Substitutions in a minibinder against NEURL4

The target is human Neuralized-like protein 4 (NEURL4).

Target sequence: TLEFLENHGKNILLSNGNRTATRVASYNQGIVVINQPLVPQLLVQVRIDFLNRQWTSSLVLGVITCAPERLNFPASACALKRAAWLLRGRGVFHNGLKICEKFGPNLDTCPEGTILGLRLDSSGGLHLHVNGVDQGVAVPDVPQPCHALVDLYGQCEQVTIVNP

Starting binder sequence: SKEDLAKKLIELYKKALELVEKGASEEEIRKLLEEVVKIAEELGDEYLIDFAKLALEAFEKGDLDDLRYYIELALLYAEELLE

Predicted structure:
């Protein structure tokens, strides 16, 4: 069963059988990771449950290539550097660089109820799904193994893993 | 104005990189980075605050590679905000 890993950001409280993550303080320290690596047959989906409009930025979605079980998570996903490929706002980022200016929707404007999905294709391409619709390849060749990552950043205070 | 503060922040970050490259005193660099944190907090933008605090933290640890990294991320982000 897909769950959020027990190792997570300091401001996260896990509930609902570790399928729901809530950021209970501040705007950061909200990184969570899915407990199984991505494989081509696996679609990891999360629903945005609660947003706090006090903040202007929102969740970051992506993948991490280092072993997540004992990683000391930074305050925000951008500090993961070479270990991560991140979808944030309108862009795709790796090691601090925007490698794609616009891909898919602007994550900072996704409303509550949006279902966001990640999967690898057979070539190692990372796909984003939005409300069930494949947006195409965000990153063409992600090193494996990798795990799906969500940073409950800024506006995003709660997400829940949902089945396809 | 918020635009004036953002421009000041960019100026201070560029100055910090210069000071690091020429081996300026730790006190001079720390003072500048502390001002950066203050301005970022006044602006209230989550990423500006994060990058500023991460830069200061990297400096306090003596991690110059991380210091440069976070300053460069902050500059890219701040310049996009002004556009």

All structures and binding changes described here are computed predictions, and none has been checked by measurement.

What does E72K do to the starting binder? It brings a large predicted gain, and this mutant becomes the incumbent, the best design so far and the base for further substitutions. Position 72, in binder helix 4, makes no lasting contact with the target as either glutamate or lysine. Farther along that helix, binder L76 now rests against target F93 and K98, and binder E80 forms a salt bridge with target R88. The charge reversal may therefore act indirectly, by changing how the helix settles on the target.

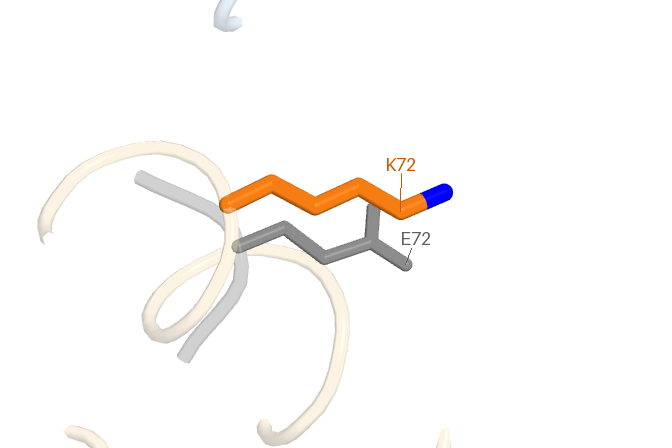
Binder substitution E72K, with the old side chain in gray and the new one in orange; target residues, blue in the close-ups, are too distant to appear here. The close-ups each come from a single predicted structure, whose polar contacts are dashed; some don't hold up in repeat predictions, and the text doesn't count them.

How does the incumbent respond to E46R? Predicted binding is essentially unchanged, so E46 stays. In binder helix 3, this glutamate lies against target Y27, W55 and Y153 and hydrogen-bonds to the backbone of target T56. Arginine keeps only the contacts with Y27 and W55, and binder D50 loses its hydrogen bond to target N28. New contacts, from binder L76 to target L97 and binder Y77 to target R88, may offset these losses.

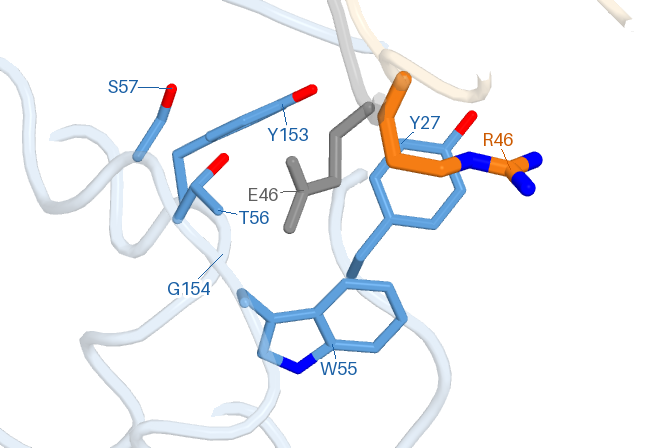
Binder substitution E46R beside target Y27, W55, T56, S57, Y153 and G154.

What happens with E46L+E83K? This mutant is predicted to bind more weakly and is set aside. Leucine keeps the packing against target Y27, W55 and Y153, but its side chain cannot hydrogen-bond to T56. Binder residue 83, at the end of the chain, has no stable target partner before or after. The helix 4 contacts that came with E72K disappear, and binder E80 now sits near the like charge of target E101. Either substitution could be responsible.

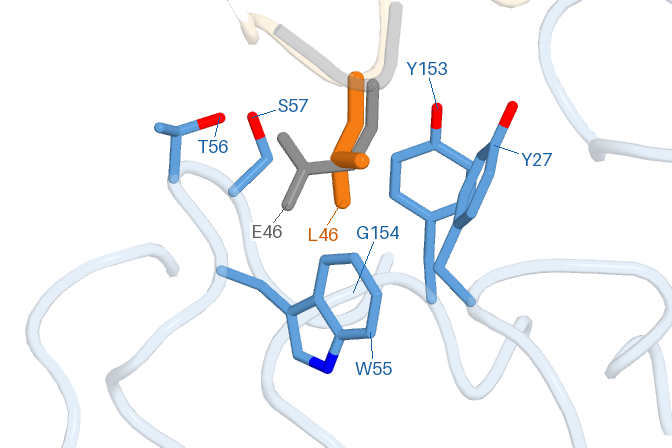
E46L from the double mutant, with target Y27, W55, T56, S57, Y153 and G154.

And what does E46L do alone? It also gives a predicted loss, leaving the incumbent in place. Leucine again fits against the target's aromatic rings while giving up the side-chain hydrogen bond. Binder F51 and Y69 lose contacts with target C78, and binder Y70 comes away from target A79. The missing bond to target T56 is unlikely to be the whole explanation, since arginine also loses it without a clear penalty.

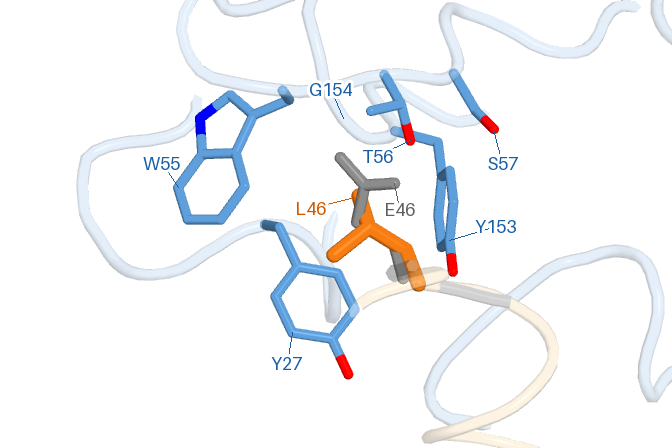
The single substitution E46L among target Y27, W55, T56, S57, Y153 and G154.

Where does F51Y+E79K lead? The mutant is predicted to bind more tightly, and both substitutions are carried forward. At position 51 in binder helix 3, tyrosine preserves the ring's contact with target C78, and its added hydroxyl allows a hydrogen bond to target R88. Binder Y47 also gains a hydrogen bond to R88, although binder Y69 loses contacts with target C78, N95 and G96. Position 79 in helix 4 forms no lasting target contact with either charge. The bonding around R88 is a plausible cause, but the effect of F51Y cannot be separated from that of E79K.

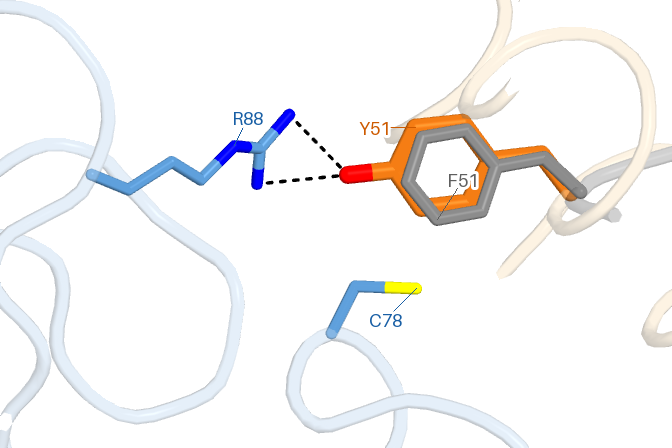
Binder substitution F51Y with target C78 and R88.

What comes of E46L+K61R+L73M? There is no appreciable predicted change, and the incumbent stands. Binder L46 keeps the aromatic packing and bonds to target T56 through its backbone, but lacks the glutamate's side-chain bonds to T56 and S57. In helix 4, binder L73 sits against target G96 and L97, which methionine only grazes. Binder residue 61 engages the target in neither form. Fresh packing of binder Y69 on target G96 and binder Y70 on target K81 may compensate.

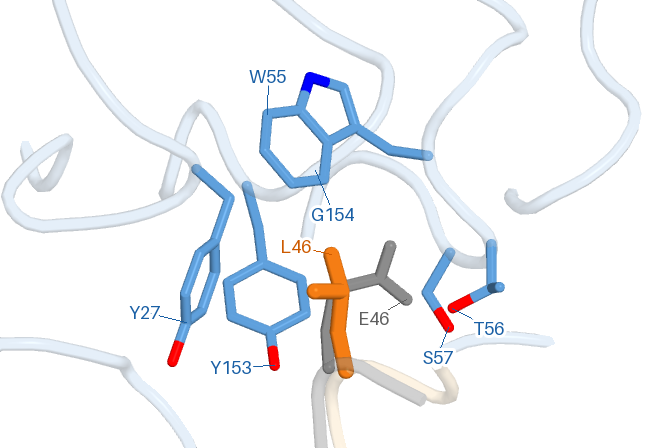
E46L from the triple mutant, near target Y27, W55, T56, S57, Y153 and G154.

How does L43T+A58E+E83K fare? It suffers a large predicted loss and is dropped. In the incumbent, binder L43 in helix 2, A58 in helix 3 and terminal E83 all lack persistent target contacts. The mutant cannot be placed reliably on the target, so contacts offer no explanation. A disturbance of the binder's own fold is conceivable, but no single substitution can be blamed.

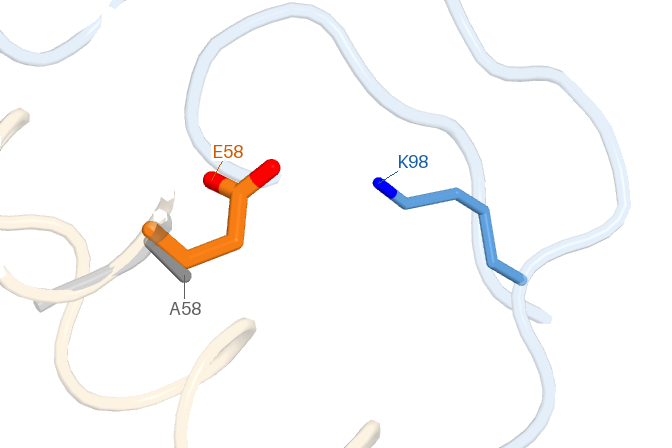
A58E with target K98, shown with the old binder laid onto the mutant's pose.

What is the effect of E42K+E46L+K53Q+A58E? A slight predicted gain makes this mutant the incumbent, with all four substitutions. Binder L46 lies against target Y27, W55 and Y153, and its backbone hydrogen-bonds to T56 and Y153. In helix 3, binder Q53 brushes target Y27, where lysine had no regular contact, while binder positions 42 and 58 remain without target partners. Binder I49 leaves target Y27 and binder D50 loses its bond to target N28, so the contacts do not readily explain the gain. E46L is unfavorable alone in an earlier incumbent, and may be either tolerated better here or outweighed by its companions.

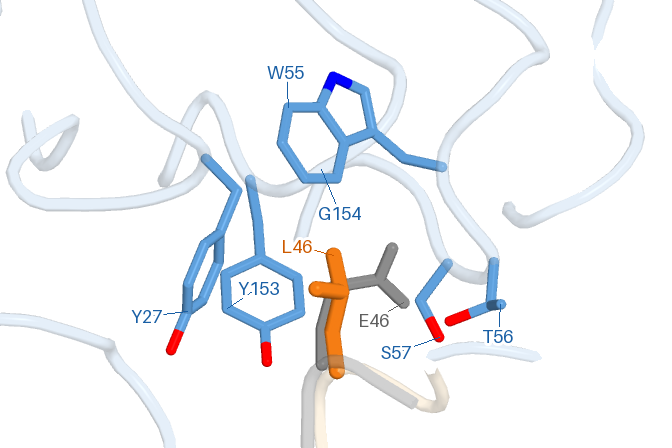
E46L from the quadruple mutant, alongside target Y27, W55, T56, S57, Y153 and G154.

What does K61R do by itself? Predicted binding stays level, and the substitution is not taken up. It exchanges one positive side chain for another in binder helix 3, and neither holds a contact with the target.

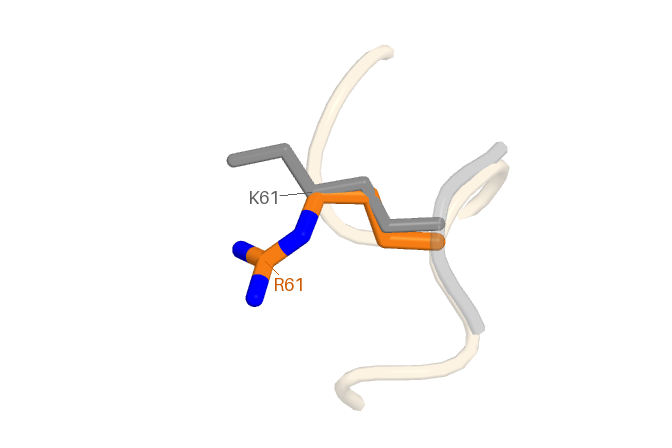
Binder substitution K61R, with no target residue near enough to draw.

What follows from D45H+D50I? The mutant is predicted to bind far more weakly and is discarded. In the incumbent, binder D45 sits in a loop and only skims target T56. Binder D50, in helix 3, hydrogen-bonds to target Y27, S76 and Y153 and also presses against C78. Isoleucine has no side-chain oxygen to accept bonds from those hydroxyl-bearing residues, which makes D50I the likelier cause. That remains an inference, because D45H comes with it and the mutant has no dependable modelled pose.

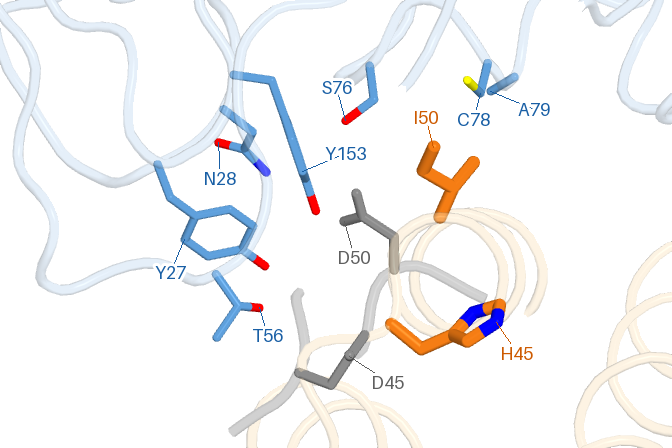
D50I and D45H with target Y27, N28, T56, S76, C78, A79 and Y153.

How does L43S+Q53K compare with the incumbent? The two are about equal in predicted binding, so nothing is carried forward. Restoring lysine at binder position 53 leaves the same glancing contact with target Y27 that glutamine makes. Binder position 43 has no stable target contact as leucine or serine.

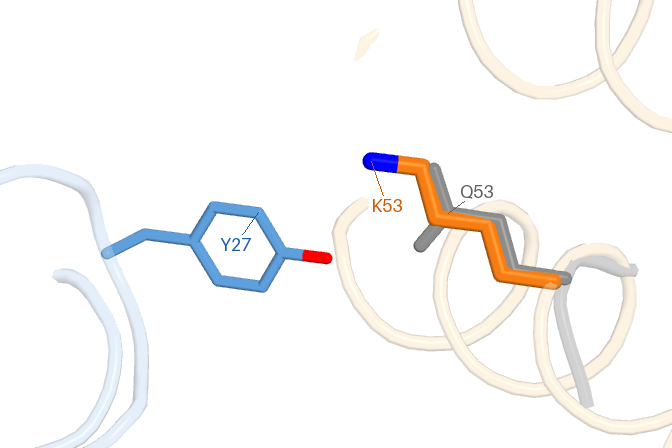
Binder substitution Q53K next to target Y27.

What about L43S on its own? Again the prediction scarcely moves, and the incumbent remains. Replacing a large hydrophobic side chain with a small polar one in binder helix 2 creates no target contact, and leucine appears dispensable here.

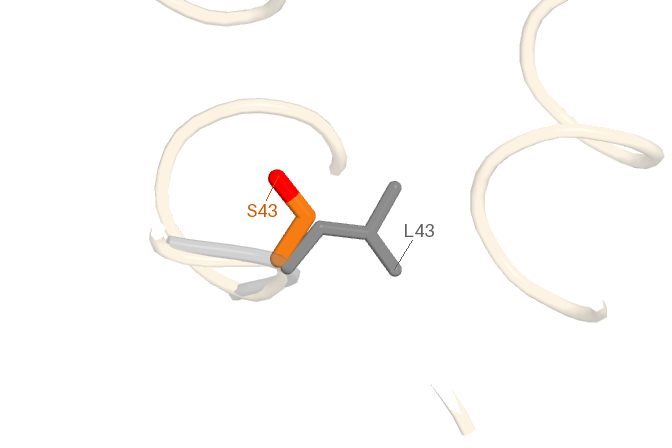
The single substitution L43S, with no target residue within drawing range.

What does the pairing L43S+K61R yield? This mutant is predicted to bind slightly more tightly and replaces the incumbent. Neither binder position makes a sustained target contact before or after, and neither substitution has a clear effect alone. The contacts leave this small combined gain unexplained.

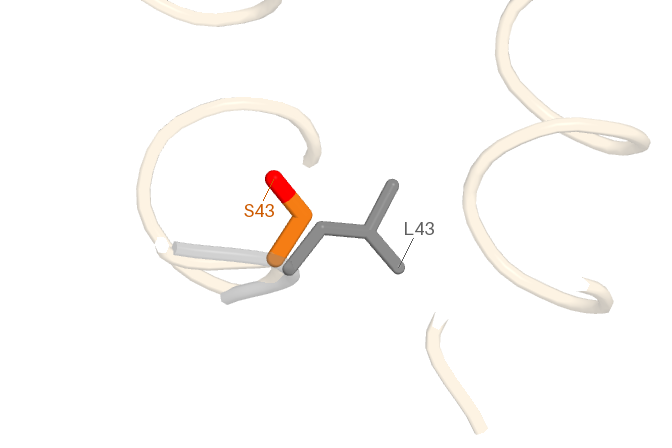
L43S from the mutant L43S+K61R, with no target residue close enough to show.

How does Y70I affect the design? The result is a predicted loss, so the tyrosine is kept. In binder helix 4, Y70 rests on target A79, whereas isoleucine meets target K81 instead. Binder E58 and D66 also gain contacts with K81, and binder D50 bonds to target N28. However, binder L46 loses its backbone bond to target T56, and D50 no longer lies against target C78. The shorter, branched side chain may let the binder shift into a less favorable fit despite the new contacts.

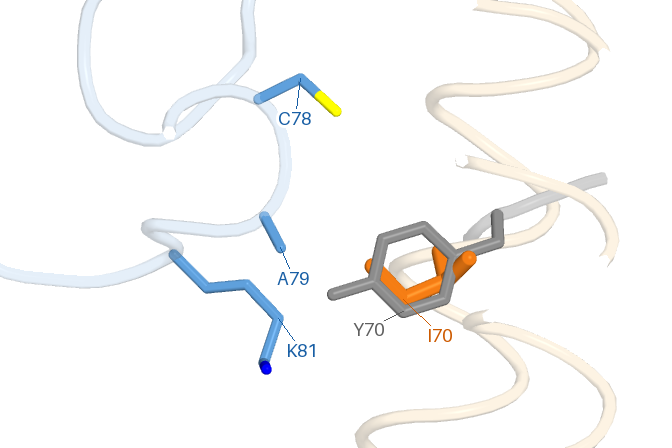
Binder substitution Y70I with target C78, A79 and K81.

The best design overall is the incumbent established by L43S+K61R. Relative to the start it carries E42K+L43S+E46L+F51Y+K53Q+A58E+K61R+E72K+E79K, and it is predicted to bind far more tightly, with a confidently modelled interface.

Final binder sequence: SKEDLAKKLIELYKKALELVEKGASEEEIRKLLEEVVKIAEKSGDLYLIDYAQLALEEFERGDLDDLRYYIKLALLYAKELLE

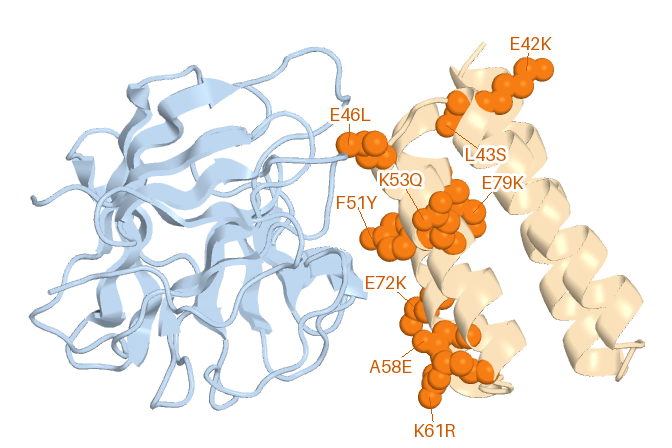
The whole final complex, with the target in pale blue, the binder in pale orange and the side chains that differ from the start as orange spheres.

The predictions favor a binder that meets NEURL4 with helices 3 and 4. On helix 3, they favor aspartate at 50 to hydrogen-bond with target Y27, S76 and Y153, and tyrosines at 47 and 51 against target C78 and R88, with Y51 supplying a hydrogen bond to the arginine. Position 46 suits a side chain long enough to lie against target Y27 and W55, although leucine is not shown to be better than glutamate. On helix 4, the favored design has tyrosine at 70, joining binder L54 against target A79, and leucine at 73 against target G96 and L97. Binder Y69 contacts target K81 and N95, while acidic D66 and E80 pair with target K81 and K98 respectively. These last three binder positions, like 47 and 54, are never varied.

Away from direct contact, the predictions strongly favor lysine over glutamate at binder position 72, though other glutamate-to-lysine substitutions appear in both gains and losses. They argue against Y70I, against E46L as a lone change, and most strongly against D45H+D50I and L43T+A58E+E83K, whose costs cannot be assigned to one residue.